The target is tRNA pseudouridine synthase A from Eubacteriales.

Target sequence, possibly a single domain: MYSYKCITTYNGTKYNGWQKQGNTPNTLQGKLEDTISRMLNENVEITGSGRTDAGVHALNQVFNFKCSKQLEDNFADELNGYLPKDIRIISCESCSDRFHARLNATEKVYQYRIDTSAYGNPFMRDTAHHVPETLDIEAMKKGASYFIGTHDFKSFCSNKKMKKSSVRTVYDISFDYSEANSLLSITFRGNGFLYNMVRIMVGTLIEIGLHKRDTESITAALEGKDRALAGHTAPPNGLFLADVLYKE

Starting nanobody, numbered sequentially rather than by an antibody scheme: QVQLQESGGGLVQAGGSLRLSCTASGRTIRGYSMGWFRQAPGKDREFVAAISAYDDNTDNAGSVKGRFTISRDNAKNTVYLQMNSLKPEDTAVYYCAARRGGISPKESEYDYWGQGTQVTVSS

The predicted pose of the binder on its target:
């Protein structure tokens, strides 16, 4: 068996998320597995670094798979020839048989994009969340600082069935505002994120930016360990899986 | 710790072109958004251009839009600034900078800086 590590980028708008499901063929994992399996004439299962929900995008999603054939150097180009145009393979390279896209990841980076224009930019409607109200970005930065470090993020997780630890480490949250494009980008770096965690963090920050919630409410939410203490879940169309990092 | 070294500066006539390079050592620039800033004599350092760590998105200061292009080559651990249609107002020391996170025009948000390279545009 030969092992491969691939990087893919996709616009998630028309897909029911990454994770293959029995009730829909329209997932990123499903499209990739089907296309690769047909090209290689064998059953191929892929392992992603993490799930992206319905409507969530990726700039650099990582997956790995094993197959019985040694792939040609142009495999990524050939795979792109069969994939829908909203899914592209950036690279596909040999990797260790022990490589696991999810378990070996040391850092994940998400970016959330907010269209701050008054009217809404129709060229960003699928890839940015439109918030026409004026956001107090400095208040949002102050609130975001309370997320930094190691905390129990149970209040910022949608999945109550989760039995595993809800403790995560957030390394950095950075804000980039383009006045020219009326676009606010918030970049989250961490060791891993819980289900809907980034979207709930963004929803909470938006509420702070709109002065509907105090910055200190983030501390109260972290301490209280109750989803009801956090803000709303921001829409998926603004969220990008921006990068996944591994040890060399 | 990322160590940055600019090169490619020099003297050029107005209307000319230069290409600046910024080579990193110590760590790869993968995972870093990269920026170019410049400082003219007696003036504050100002934003020129930036490129995303995560895709090909770029941003340029209005004064250089259409004339300067930032690019990166992660395999060579290098960031470039192609400067076309140079004007005497472009005369400055040009600095390369790196940050974790997205693009930013704010110099205070960059963690690593080069020593700079002089660009002089004669009339």
């Amino acid at each position: 068996m030969y092992s491969y590590k691939c990087i893919t980028t996709y616009n998630g708008t028309k897909y029911n998320g990454w994770q293959k499901q029995g009730n829909t063929p329209n997932t990123l994992q499903g499209k990739l597995e089907d296309t690769i399996s047909r090209m290689l004439n064998e059953n191929v299962e892929i392992t992603g670094s993490g799930r992206t929900d319905a409507g969530v995008h990726a700039l650099n999603q990582v997956f790995n798979f094993k197959c019985s054939k040694q792939l040609e150097d142009n495999f990524a180009d050939e795979l792109n020839g069969y994939l829908p145009k909203d899914i592209r393979i950036i690279s596909c390279e040999s990797c260790s048989d022990r490589f696991h896209a999810r378990l070996n990841a040391t850092e994940k980076v998400y970016q959330y994009r907010i269209d701050t224009s008054a009217y809404g930019n129709p060229f960003m409607r699928d890839t940015a969340h439109h918030v026409p109200e004026t956001l107090d970005i400095e208040a949002m930065k102050k609130g975001a600082s309370y997320f930094i470090g190691t905390h129990d993020f149970k209040s910022f997780c949608s999945n109550k069935k989760m039995k595993k630890s809800s403790v995560r480490t957030v390394y950095d949250i950075s804000f980039d505002y383009s006045e020219a494009n009326s676009l606010l980008s918030i970049t989250f770096r961490g060791n891993g994120f819980l289900y809907n965690m980034v979207r709930i963090m963004v929803g909470t920050l938006i509420e702070i930016g709109l002065h509907k919630r105090d910055t200190e409410s983030i501390t109260a939410a972290l301490e209280g360990k109750d989803r009801a203490l956090a803000g709303h879940t921001a829409p998926p169309n603004g969220l990008f899986l921006a990068d996944v990092l591994y040890k060399e | 710790q990322v160590q940055l070294q600019e090169s490619g500066g020099g003297l050029v006539q107005a209307g000319g072109s230069l290409r600046l390079s910024c080579t990193a050592s110590g760590r790869t620039i993968r995972g870093y958004s990269m920026g170019w800033f410049r400082q003219a004599p007696g003036k504050d350092r100002e934003f020129v251009a930036a490129i995303s760590a995560y895709d090909d998105n770029t941003d340029n200061a209005g004064s250089v839009k259409g004339r300067f292009t930032i690019s990166r080559d992660n395999a060579k651990n290098t960031v470039y600034l192609q400067m076309n249609s140079l004007k005497p107002e472009d005369t400055a020391v040009y600095y390369c900078a790196a940050r974790r996170g997205g693009i930013s025009p704010k110099e205070s948000e960059y963690d690593y800086w080069g020593q700079g390279t002089q660009v002089t545009v004669s009339s």

All structures and outcomes here are computed predictions, and none comes from an experiment.

## Variant 1: Y54E/G101I

Y54E in CDR2 and G101I in CDR3 are together expected to reduce affinity sharply. In the parent sequence, the binder's Tyr54 lies against the target's Val109, Thr187, Ala242 and Asp243, all in strands, and makes a backbone hydrogen bond to Asn60 in a loop. The binder's Gly101 only grazes the target's Ser174, Thr187 and Arg189.

The variant has no reliable binding pose, so its new contacts are unknown. Glutamate plausibly suits position 54 poorly, since it removes the ring and brings negative charge near Asp243, but the two replacements cannot be judged separately.

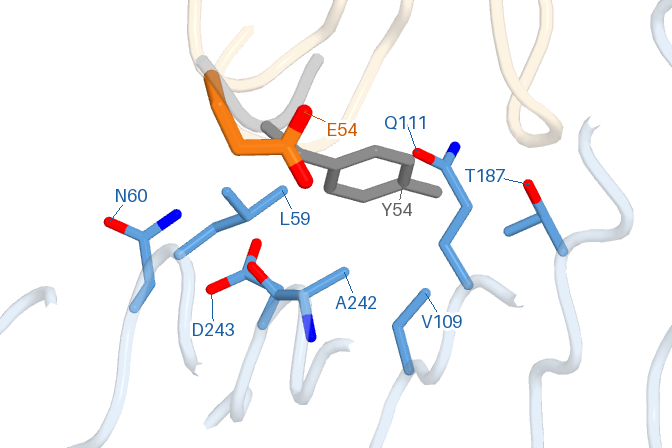
Y54E laid onto the parent's pose, with the old side chain in gray, the new one in orange and target residues, including Val109, Ala242 and Asp243, in blue. In every panel, a dashed line is a polar contact in that particular model; the discussion ignores those that don't recur across predictions.

## Variant 2: Y54R/G101N/S104D

With Y54R/G101N/S104D, predicted affinity falls steeply. The binder's arginine could in principle pair with the target's Asp243, but it lacks tyrosine's broad aromatic face. In CDR3, the binder's Ser104 only brushes the target's Asp176, and an aspartate there might be repelled. No dependable pose emerges to test either idea or to show what Asn101 does.

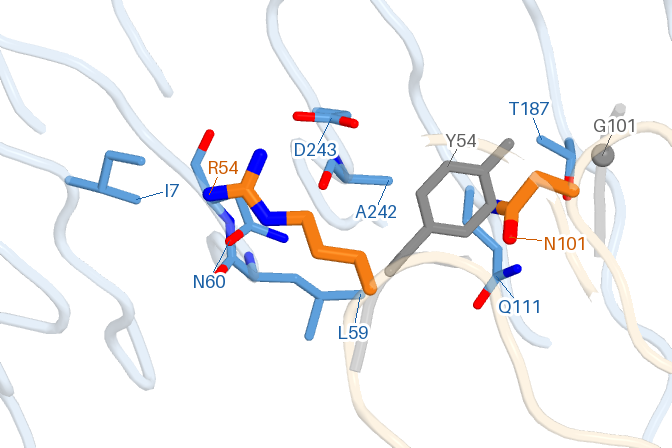
Y54R and G101N laid onto the parent's pose, near the target's Asn60, Thr187 and Asp243.

## Variant 3: R100L

R100L, in CDR3, is computed to be unfavorable. The binder's Arg100 has mixed surroundings: it forms a salt bridge with the target's Glu107 but also rests against the like-charged Arg189. Leucine removes both the attraction and the repulsion, and the complex is no longer confidently modelled. One reading is that, in this parent sequence, the salt bridge is worth more than the repulsion costs.

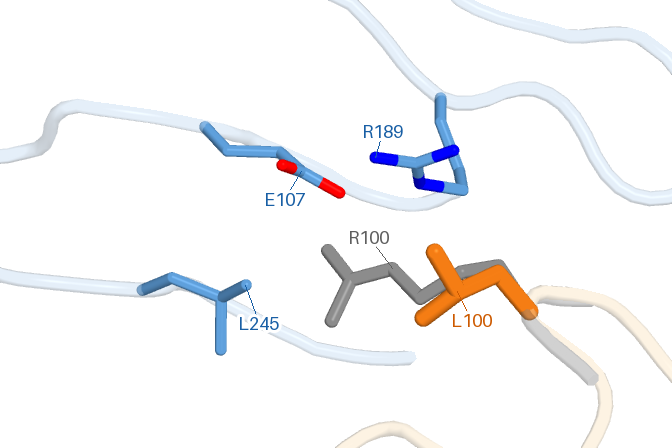
R100L laid onto the parent's pose, beside the target's Glu107, Arg189 and Leu245.

## Variant 4: Y54F

Predicted affinity decreases greatly with Y54F. Phenylalanine keeps the ring that covers the target's Val109 and Ala242 and lacks only the hydroxyl, yet the binder's placement becomes uncertain. The parent's contacts do not explain this well, because Tyr54 bonds to the target's Asn60 through backbone. The hydroxyl may help the ring sit beside polar neighbors such as the target's Asp243.

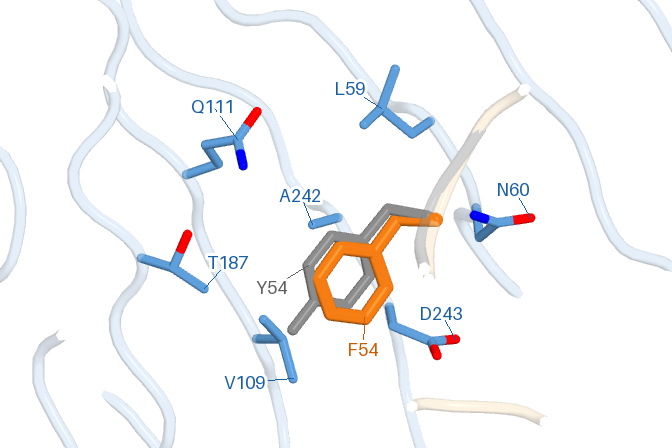
Y54F laid onto the parent's pose, among the target's Asn60, Val109, Ala242 and Asp243.

## Variant 5: Y54H/G101D

The pair Y54H/G101D is computed to be strongly unfavorable. Histidine offers a ring that can hydrogen bond, but it is smaller and more polar than tyrosine and may cover the target's Val109 and Ala242 less well. The binder's Asp101 could conceivably reach the target's Arg189. With no trustworthy pose, neither contribution can be traced.

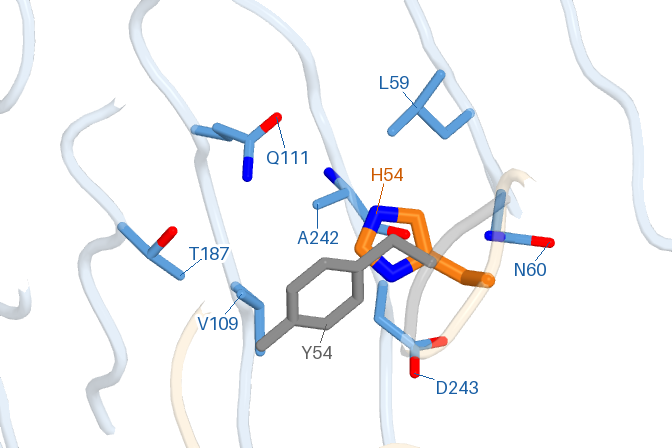
Y54H laid onto the parent's pose, with the target's Val109, Thr187, Ala242 and Asp243.

## Variant 6: Y54I

Y54I on its own is expected to reduce affinity by a wide margin. Isoleucine is hydrophobic but short and branched, and the modelled binder fails to settle on the target. Taken with the phenylalanine result, this suggests that the patch around the target's Val109 and Ala242 needs more than a greasy side chain. Tyrosine's reach and polar tip probably both matter.

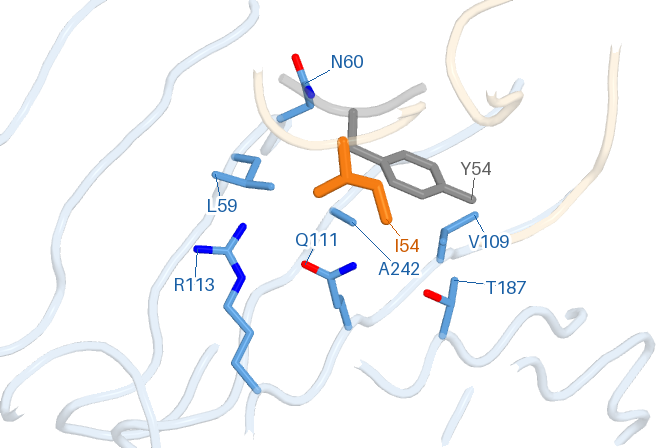
Y54I near the target's Val109, Thr187 and Ala242.

## Variant 7: N57F

With N57F, in CDR2, predicted affinity rises. The binder's Asn57 has no consistent partner, whereas Phe57 lies across the target's strand residues Asp176, Tyr177, Ser178 and Ser185. Even polar residues offer backbone and side-chain carbons for a flat ring to cover, and this added surface is a likely source of the gain.

The pose also shifts. The binder's Tyr54 trades its backbone bond to the target's Asn60 for a hydrogen bond to Asp243. In CDR1, Arg27 gains a salt bridge to the target's Glu248, and Arg30 comes to rest against Asn60. The binder's Asp55 loses its salt bridge to the target's Arg113, while its Lys106 leaves the like-charged Lys141. N57F is carried forward in the new parent sequence.

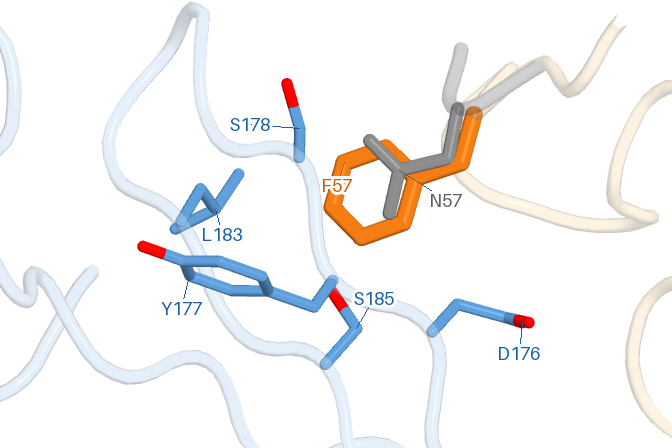
N57F, with the old binder laid onto the new pose, beside the target's Asp176, Tyr177, Ser178, Leu183 and Ser185.

## Variant 8: Y54H

Y54H, now alone and in the Phe57 parent, makes predicted affinity fall a long way. Here the binder's Tyr54 contacts the target's Leu59, Val109, Thr187, Ala242 and Asp243, and hydrogen bonds to the last of these. Histidine is probably too short to supply both the coverage and the bond, and the variant yields no credible pose.

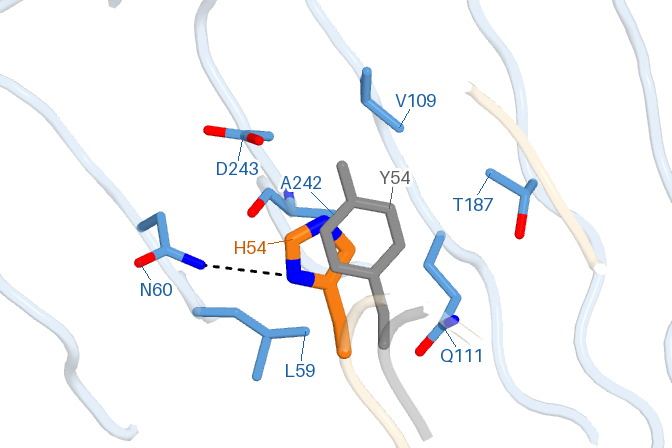
Y54H among the target's Leu59, Val109, Thr187, Ala242 and Asp243.

## Variant 9: R100F

R100F is computed to be highly unfavorable. The binder's Arg100 still pairs with the target's Glu107 and leans on Arg189. A phenyl ring could stack against an arginine, but it cannot replace the salt bridge, and the docking becomes unreliable. As with leucine, the inference is that a parent using the Glu107 pairing tolerates its loss poorly.

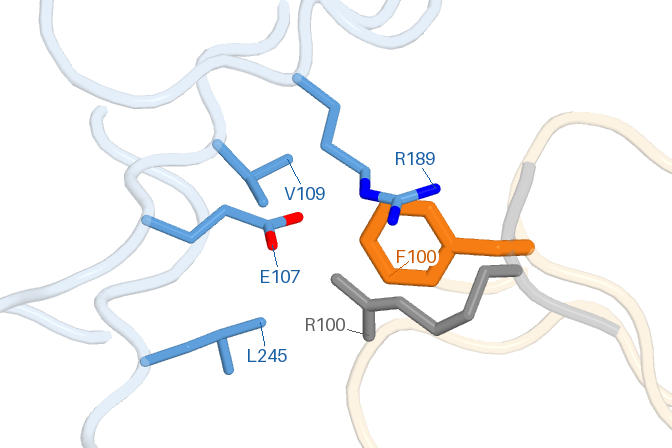
R100F near the target's Glu107, Val109 and Arg189.

## Variant 10: R27H/Y54K/R100Y

Combining R27H, Y54K and R100Y is expected to reduce affinity severely. The binder gives up the arginines that pair with the target's Glu248 and Glu107, along with the Tyr54 ring, and no well-defined complex remains. Changes at 54 and 100 have already been costly alone, so this says little about position 27.

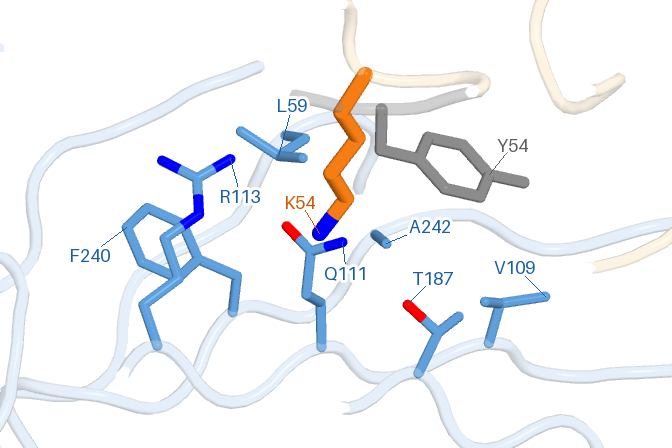
Y54K laid onto the parent's pose, near the target's Leu59, Val109, Thr187 and Ala242.

## Variant 11: S52N/I103L

S52N in CDR2 with I103L in CDR3 gives a large decrease in predicted affinity. Both binder positions face the target's Asp176: Ser52 makes glancing contact, and Ile103 forms a backbone hydrogen bond. Asparagine may crowd this spot, or leucine's different branching may disturb the loop. The pose is too uncertain to tell, and the old contacts do not explain so large a loss.

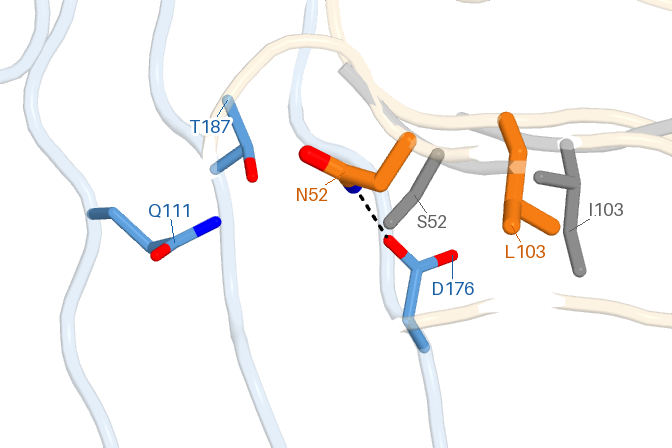
S52N and I103L near the target's Gln111, Asp176 and Thr187.

## Variant 12: D55I/G101P

For D55I/G101P, predicted affinity increases greatly. The binder's Asp55 hydrogen bonds to the target's Gln111 and Ser185 but sits close to the like-charged Asp176. Ile55 gives up those bonds, removes the repulsion and nestles against the target's Arg113 and Ser185.

The binder's Gly101 only skims the target's Asp172 and Ser174. Pro101 makes a backbone hydrogen bond to Ser174 and presses against Thr187 and Arg189, and its ring may also stiffen CDR3. Meanwhile, the binder's Gly102 loses its own backbone bond to Ser174, and Arg27 lets go of the target's Glu248, so that salt bridge appears dispensable. Either replacement could account for most of the gain, and both join the parent sequence.

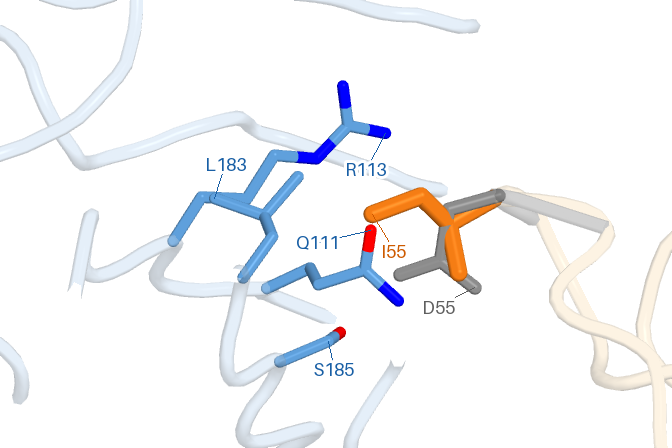
D55I beside the target's Gln111, Arg113, Leu183 and Ser185.

## Variant 13: R30L

R30L, in CDR1, is expected to reduce affinity substantially. The binder's Arg30 rests on the target's Asn60 and forms a salt bridge with Asp243, which also hydrogen bonds to the binder's Tyr54. Leucine is shorter and uncharged, and the variant has no convincing pose. The salt bridge probably anchors this edge of the interface.

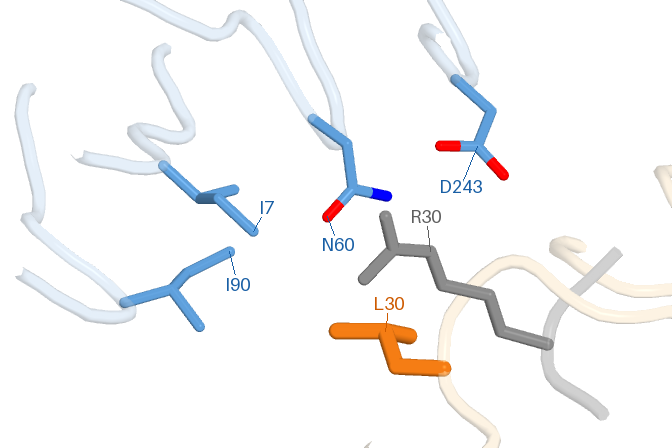
R30L near the target's Ile7, Asn60, Ile90 and Asp243.

## Variant 14: S52A/R100F/I103M

S52A/R100F/I103M is computed to be favorable. The binder's Ala52 sits snugly against the target's Asp176, which Ser52 hardly reached. Met103 keeps the backbone bond to Asp176 and adds close contact with it. Elsewhere, the binder's Ala53 and Tyr54 gain backbone hydrogen bonds to the target's Gln111 and Arg113, respectively.

In this parent, the binder's Arg100 pairs with the target's Asp172 rather than Glu107. Phe100 gives up that bridge and lies against Arg189, where a cation–π interaction is plausible. R100F alone was strongly unfavorable in variant 9, so either the changed surroundings suit it or the other two replacements offset its cost. All three are kept, with none credited individually.

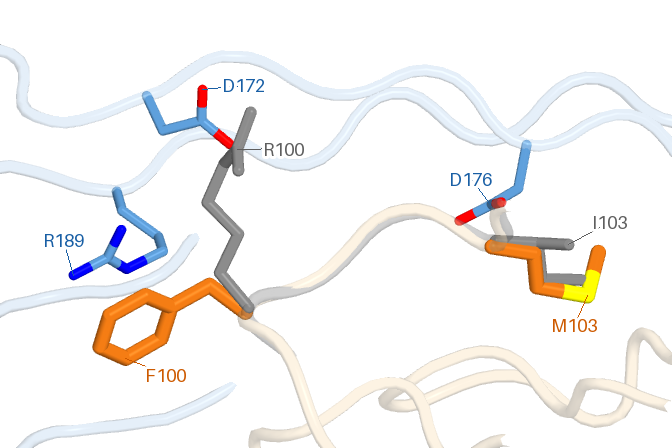
R100F and I103M with the target's Asp172, Asp176 and Arg189.

## The resulting design

Variant 14 is the best overall, carrying S52A/D55I/N57F/R100F/G101P/I103M. Its interface is confidently modelled, and its predicted affinity is far above that of the starting nanobody.

Final sequence: QVQLQESGGGLVQAGGSLRLSCTASGRTIRGYSMGWFRQAPGKDREFVAAIAAYIDFTDNAGSVKGRFTISRDNAKNTVYLQMNSLKPEDTAVYYCAARFPGMSPKESEYDYWGQGTQVTVSS

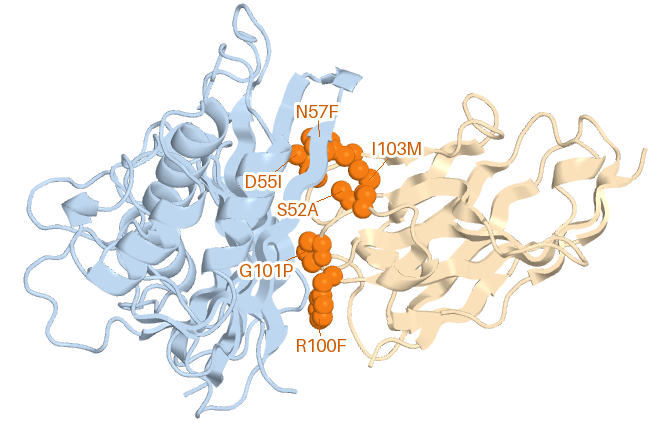
The whole final complex, with the target in pale blue, the binder in pale orange and side chains that differ from the start as orange spheres.

## What the predictions favor

The predictions favor a binder that covers the target's strands with largely nonpolar side chains while keeping polar anchors on Asp243. Those anchors are the binder's Arg30, which makes a salt bridge, and Tyr54, which adds a hydrogen bond and covers Val109 and Ala242. An aromatic ring at binder position 57 extends the interface over the target's Asp176 to Ser178, Leu183 and Ser185.

Other preferences are supported only as sets. Ile55 against the target's Arg113 and Ser185 comes with Pro101 against Ser174, Thr187 and Arg189. A small Ala52 and a flexible Met103 around the target's Asp176 come with Phe100 on Arg189.

The predictions argue against replacing the binder's Tyr54, even with phenylalanine, against leucine at 30, and against the S52N/I103L pair. Acidic side chains near the target's Asp176 also look risky. Arg100 is best kept while it pairs with the target's Glu107, since phenylalanine there is favored only alongside the other changes in CDR2 and CDR3.